Student: The target is an alpha-D-phosphohexomutase C-terminal domain-containing protein from a Candidatus Bathyarchaeota archaeon, with this sequence: MDPKLLSEGLEKIVGKNSTTDSTYGLRVSSEDSWVLVRESGTEPVLRVTAESKRPSVAGRIVKDTLALISRVLKGRT

The starting binder is a nanobody: EVQLVESGGGLVQPGGSLRLSCVGSGRTDGILLTGWYRQAPGQEPEFLARIEADGSTDYADSVKGRFTISRDLAKSTVYLQMDYLKPEDTAVYYCNALFSRQPILAWGQGTQVTVSS

Numbering each chain sequentially, where do they meet?

Tutor: The structures and binding outcomes here are all computed, not measured. The binder's CDR3 runs along target P44 to V48, with P103, L105 and the adjoining framework W107 making backbone hydrogen bonds. Binder L32, L33 and L98 rest on a target helix bearing L66, S70 and L73, while CDR2 reaches target K74. Each mutant is built on the best design so far, the template.

Student: If the binder carried L105F, would its binding get stronger?

Tutor: No, it is predicted to weaken. Binder L105 lies against target L46 and L73, between strand and helix. A ring may fit poorly there, though the mutant's pose is too uncertain to tell.

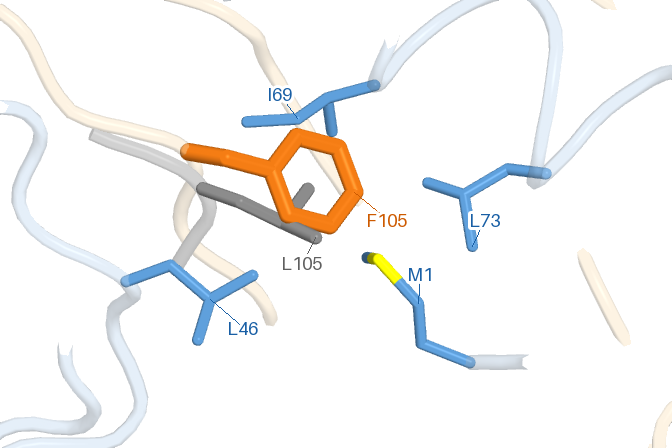
L105F near target M1, L46, I69 and L73, with the old side chain gray, the new one orange and target residues blue. Here and below, any dashes link polar atoms that lie close in one sampled model; a bond that most other predictions lack is treated as absent in the text.

Student: Is A106V a neutral change?

Tutor: No, it is predicted to be detrimental. This CDR3 alanine touches target V45. Valine usually suits strands, but here no reliable pose emerges to explain the loss.

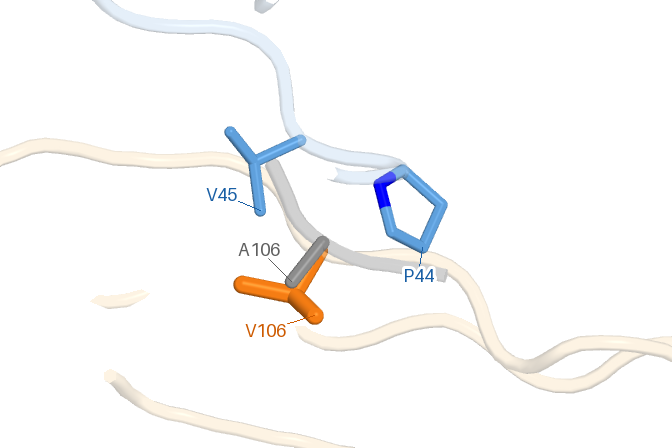
A106V beside target P44 and V45.

Student: How does the R50T mutant compare with the template?

Tutor: It is predicted to bind more tightly and becomes the template. In CDR2, arginine hydrogen-bonds to the backbone of target L73, whereas threonine bonds to target K74. That lysine also trades its salt bridge from binder E52 to D58, and binder Y37 and F47 gain packing. The smaller, uncharged residue may let K74 settle in.

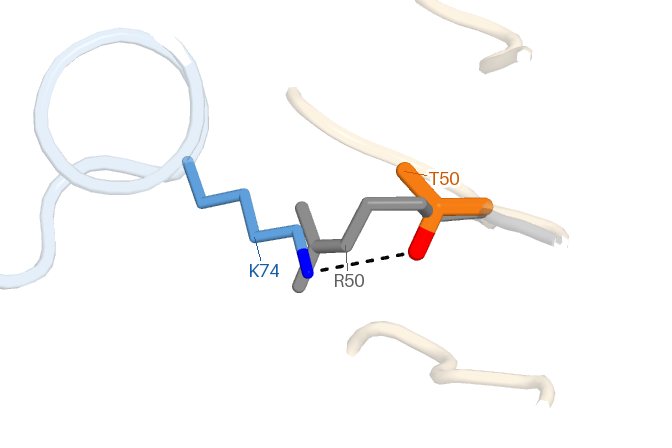
R50T near target K74, with the old binder laid onto the new pose.

Student: Would L33F strengthen binding?

Tutor: No, the prediction is weaker binding. In CDR1, leucine now only grazes target S70, while the ring presses on S70 and L73. However, binder T50 loses its hydrogen bond to target K74, which may outweigh the packing.

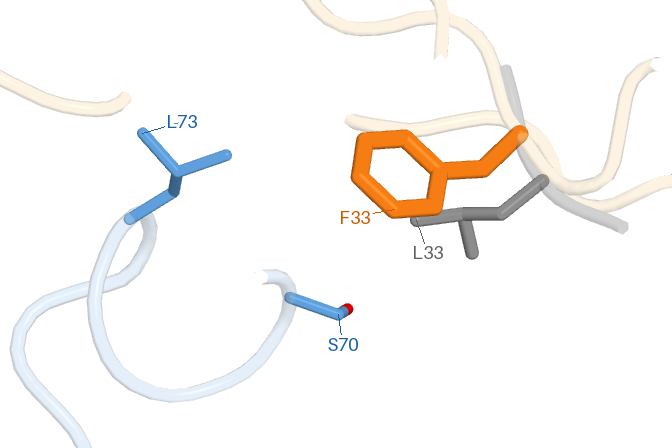
L33F beside target S70 and L73.

Student: Are D58E, L105Y and A106I neutral together?

Tutor: No, they are predicted to be highly detrimental. They alter the binder's salt-bridge partner for target K74 and R76 and enlarge two strand-facing residues. Without a dependable pose, the blame can't be divided.

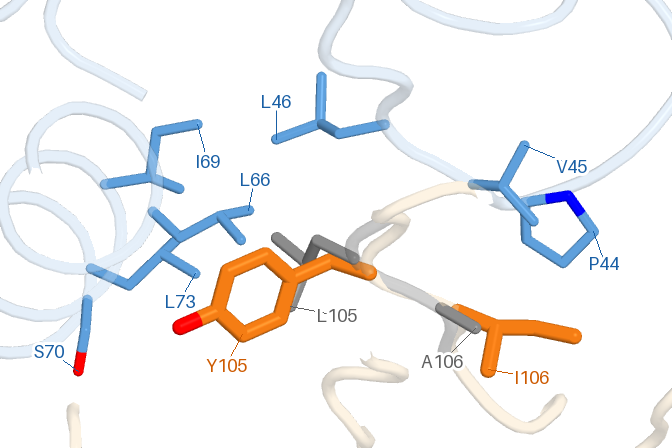
L105Y and A106I near target P44, V45, L46 and L73.

Student: Describe how the mutant with D58W, L98Y and L105I binds.

Tutor: Far more weakly than the template, by prediction, and in no clear orientation. Binder 58 loses its charge, a ring replaces the leucine against target L66 and S70, and 105 changes shape. Any of these could matter.

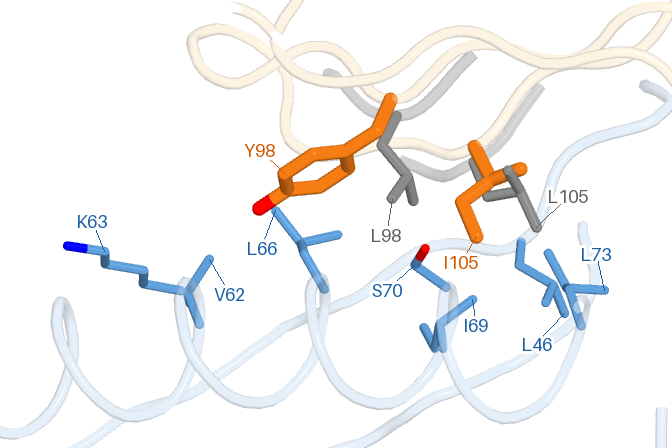
L105I and L98Y near target L46, L66, S70 and L73, laid onto the template's pose.

Student: With D58L, N96D and L105F, would binding get stronger?

Tutor: No, it is expected to weaken greatly. Binder F105 keeps the backbone bond and adds contacts with target M1 and I69, while position 96 still only brushes target L73. But L58 cannot form salt bridges, and binder T50 lets go of target K74. Extra hydrophobic contact apparently doesn't compensate.

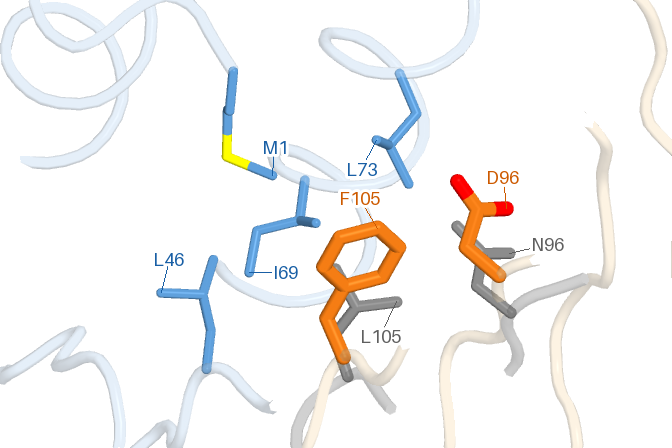
L105F and N96D near target M1, L46, I69 and L73.

Student: Is the combination of T50D, S100A and A106Y neutral?

Tutor: No, the model finds it detrimental. Binder D50 forms a salt bridge with target K74, Y106 meets target V45, and position 100 stays marginal. Yet binder P103 loses its backbone bond to target V48 and its helix contacts, while Q102 moves against the strand. That rearrangement may be the cost.

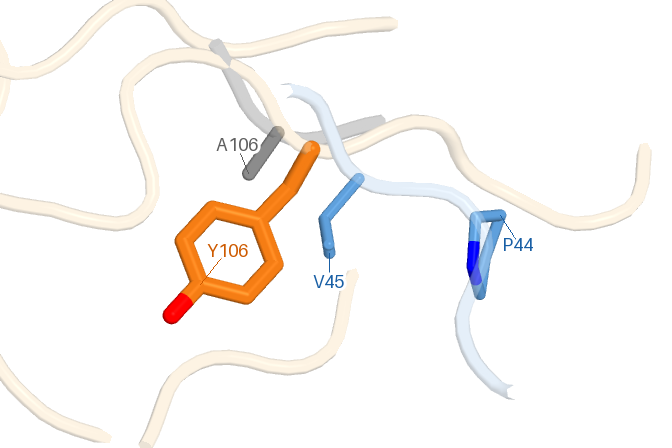
A106Y beside target P44 and V45.

Student: How does the mutant with Y59E, I104Y and A106I compare?

Tutor: Its predicted binding is weaker. Binder Y104 keeps the contact with target R47, both it and I106 lean on target V45, and position 59 remains at the fringe of target R76. These contacts don't explain the drop.

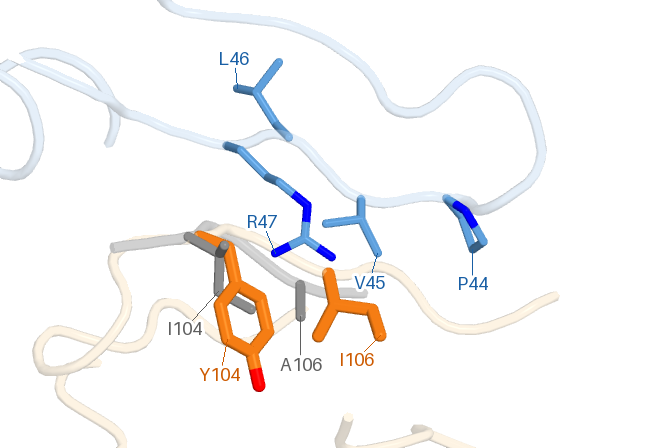
I104Y and A106I along target P44 to R47.

Student: Would I104W alone make binding stronger?

Tutor: No, it is predicted to become far weaker. Binder I104 lies against target R47, between two residues that pair with the strand. Tryptophan might disturb that pairing, but its placement is unresolved.

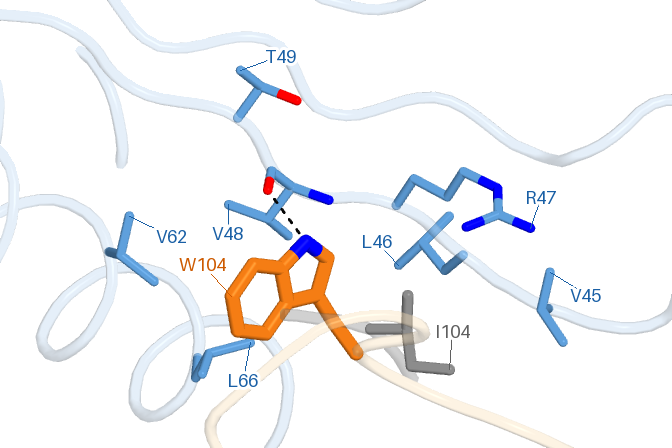
I104W near target V45, L46, R47 and V48.

Student: Is T50I neutral?

Tutor: No, it is computed to be detrimental. Isoleucine still touches target K74 but has no hydroxyl to bond with it, and K74 switches from binder D58 back to E52. This suggests that packing alone serves the lysine poorly.

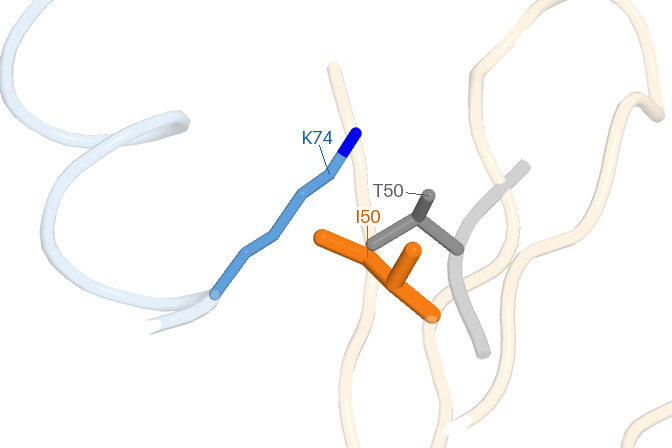
T50I beside target K74.

Student: Describe the mutant with T50W, D58W and L105R.

Tutor: It is predicted to bind far more weakly, with no trustworthy pose. Plausibly, removing two polar partners of target K74 and putting a charge between target L46 and L73 both hurt.

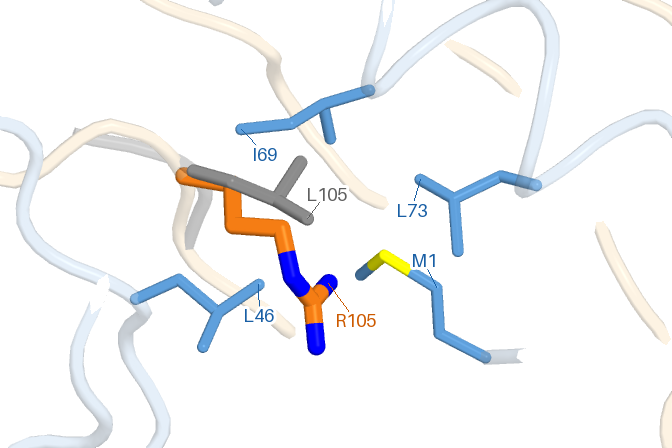
L105R near target M1, L46, I69 and L73, laid onto the template's pose.

Student: If the binder carried T28L, T50R and I104E, would it bind better?

Tutor: No, far worse in the prediction. Binder T28 has no consistent contact, T50 bonds to target K74, and I104 rests on target R47. Glutamate might seem a match for that arginine, but no credible pose supports this or singles out a cause.

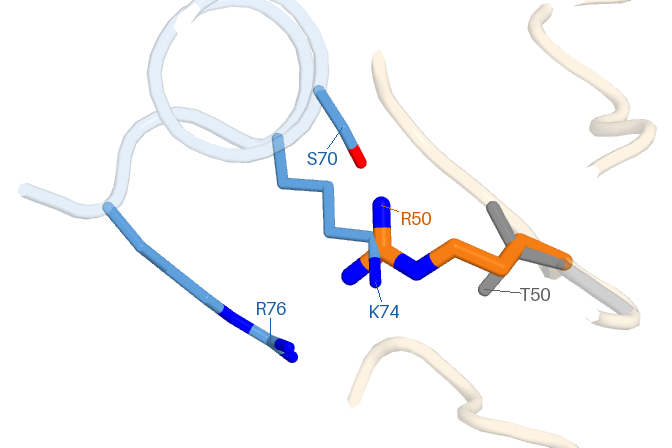
T50R near target S70, K74 and R76, laid onto the template's pose.

Student: Is D58A neutral?

Tutor: No, the predicted loss is large. Alanine gives up the salt bridges to target K74 and R76, and binder T50 loses its hydrogen bond too. Binder E52 pairs with K74 instead, apparently an inadequate substitute. This single mutation shows the aspartate's value in this template.

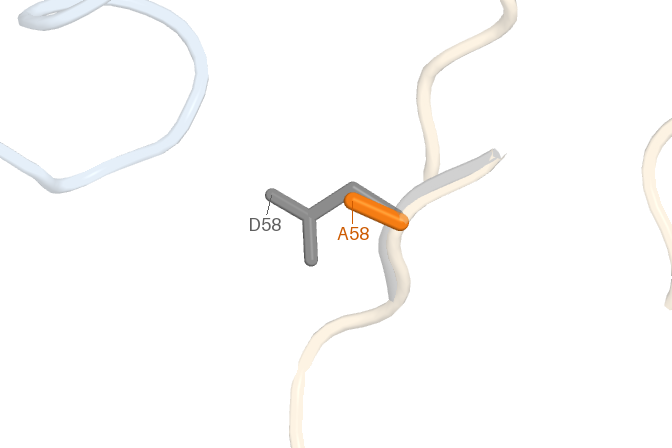
D58A, with the old binder laid onto the new pose and no target residue close enough to draw.

Student: How does the mutant with T50R, A53S and P103A compare?

Tutor: It is predicted to bind more tightly, so all three carry forward. Binder A103 keeps the backbone bond to target V48 but loses proline's contacts with target V62 and L66. Binder R50 bonds to the backbone of target L73 again, D58 releases target K74, and S53 has no steady contact. Since threonine beat arginine earlier, the other mutations probably matter. Alanine may pair more easily with the strand, but nothing isolates that.

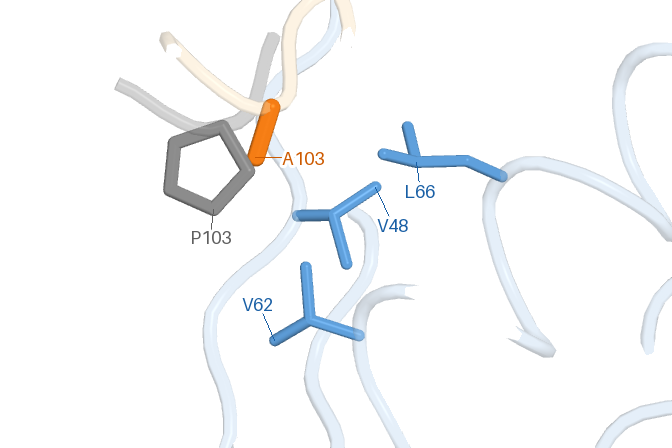
P103A near target V48, V62 and L66.

Student: On this template, would L33F strengthen binding?

Tutor: No, predicted binding falls sharply. Both side chains contact target S70 and L73, so the ring gains no partner. Meanwhile, binder E52 loses packing on target K74, and binder L98 on target S70, perhaps through crowding.

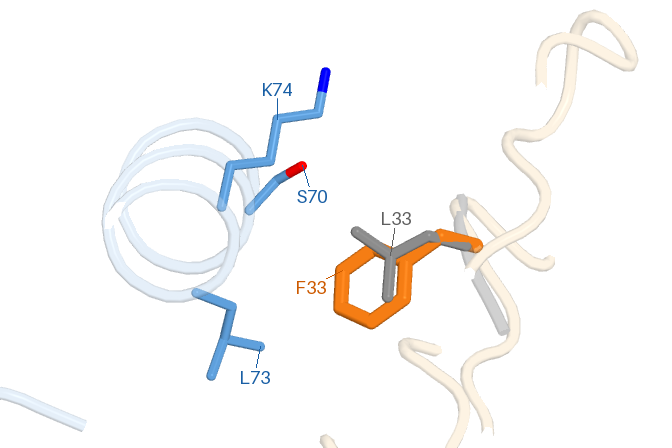
L33F near target S70, L73 and K74.

Student: Is L32M neutral?

Tutor: Yes, about neutral in the prediction, and the template stays. In CDR1, methionine reaches target L66, which leucine only skims, and binder A103 touches it too. The added contact brings no evident benefit.

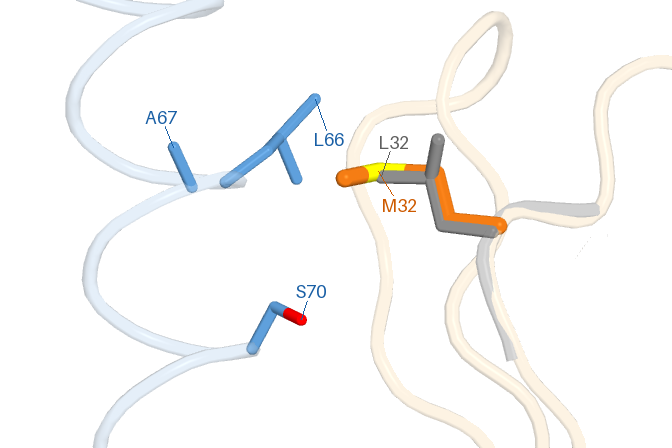
L32M near target L66, A67 and S70.

Student: Describe how the mutant with L33F, F99D and Q102E binds.

Tutor: It is predicted to bind more tightly and becomes the template. Binder F33 again covers target S70 and L73. Binder R50 gains hydrogen bonds to target S70, and binder F47 replaces E52 against target K74. In CDR3, D99 hardly touches the target and E102 has no lasting contact. Because L33F alone does badly, these acids appear to matter, perhaps through loop shape or attraction to a basic site.

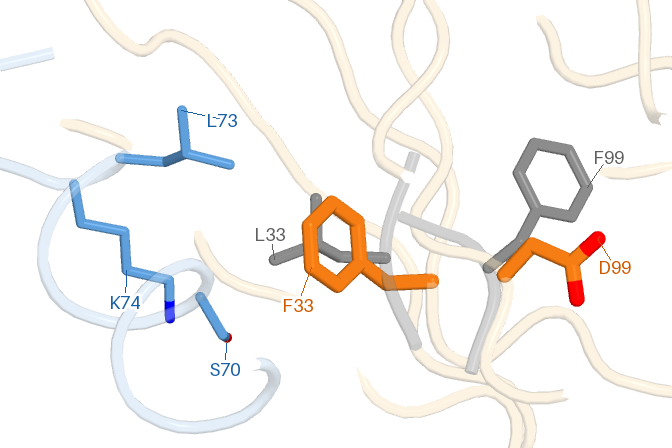
L33F and F99D near target S70, L73 and K74.

Student: Would F33L, N96W and S100L make binding stronger?

Tutor: No, it is predicted to weaken greatly. Binder W96 and L100 turn glancing contacts into packing on target L73 and L66. However, L33 retreats from the helix, binder R50 stops packing on target K74, and binder D58 loses its salt bridge to target R76. No one mutation can be blamed.

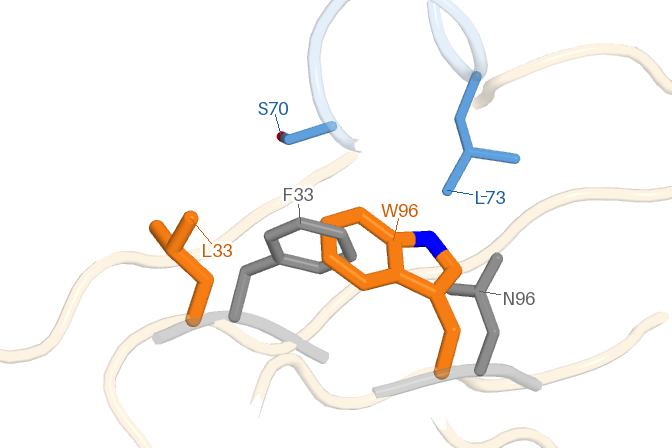
F33L and N96W beside target S70 and L73.

Student: Which design is best overall?

Tutor: The one carrying L33F, A53S, F99D, Q102E and P103A, with arginine restored at 50. It has a confidently modelled interface and is predicted to bind far better than the start: EVQLVESGGGLVQPGGSLRLSCVGSGRTDGILFTGWYRQAPGQEPEFLARIESDGSTDYADSVKGRFTISRDLAKSTVYLQMDYLKPEDTAVYYCNALDSREAILAWGQGTQVTVSS

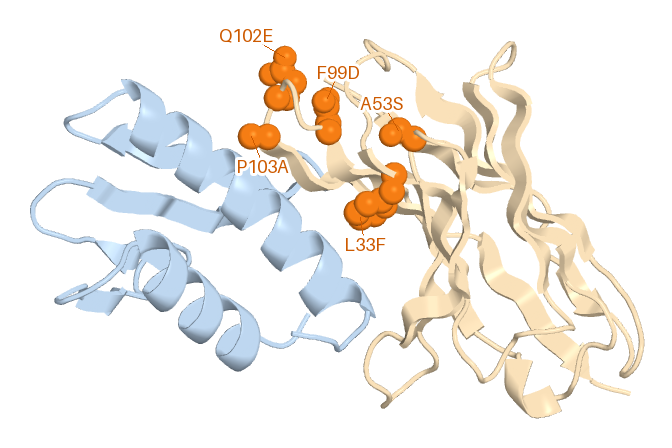
The final complex, with the target pale blue, the binder pale orange and side chains that differ from the start as orange spheres.

Student: What does this target want from a binder?

Tutor: The predictions favor backbone pairing from binder 103, 105 and 107 to target V48, L46 and P44. Along that stretch they favor alanine at 103 in the combination tried, isoleucine at 104, leucine at 105 and alanine at 106, with W107 packed against the strand. Every mutant with added bulk at 104 to 106 does worse.

The target helix takes hydrophobic side chains at binder 33 and 98, with phenylalanine at 33 favored only alongside D99 and E102. For target S70, K74 and R76, the predictions favor aspartate at binder 58 and a hydrogen-bonding residue at 50, threonine or arginine depending on context. They argue against giving up those polar interactions for more hydrophobic contact.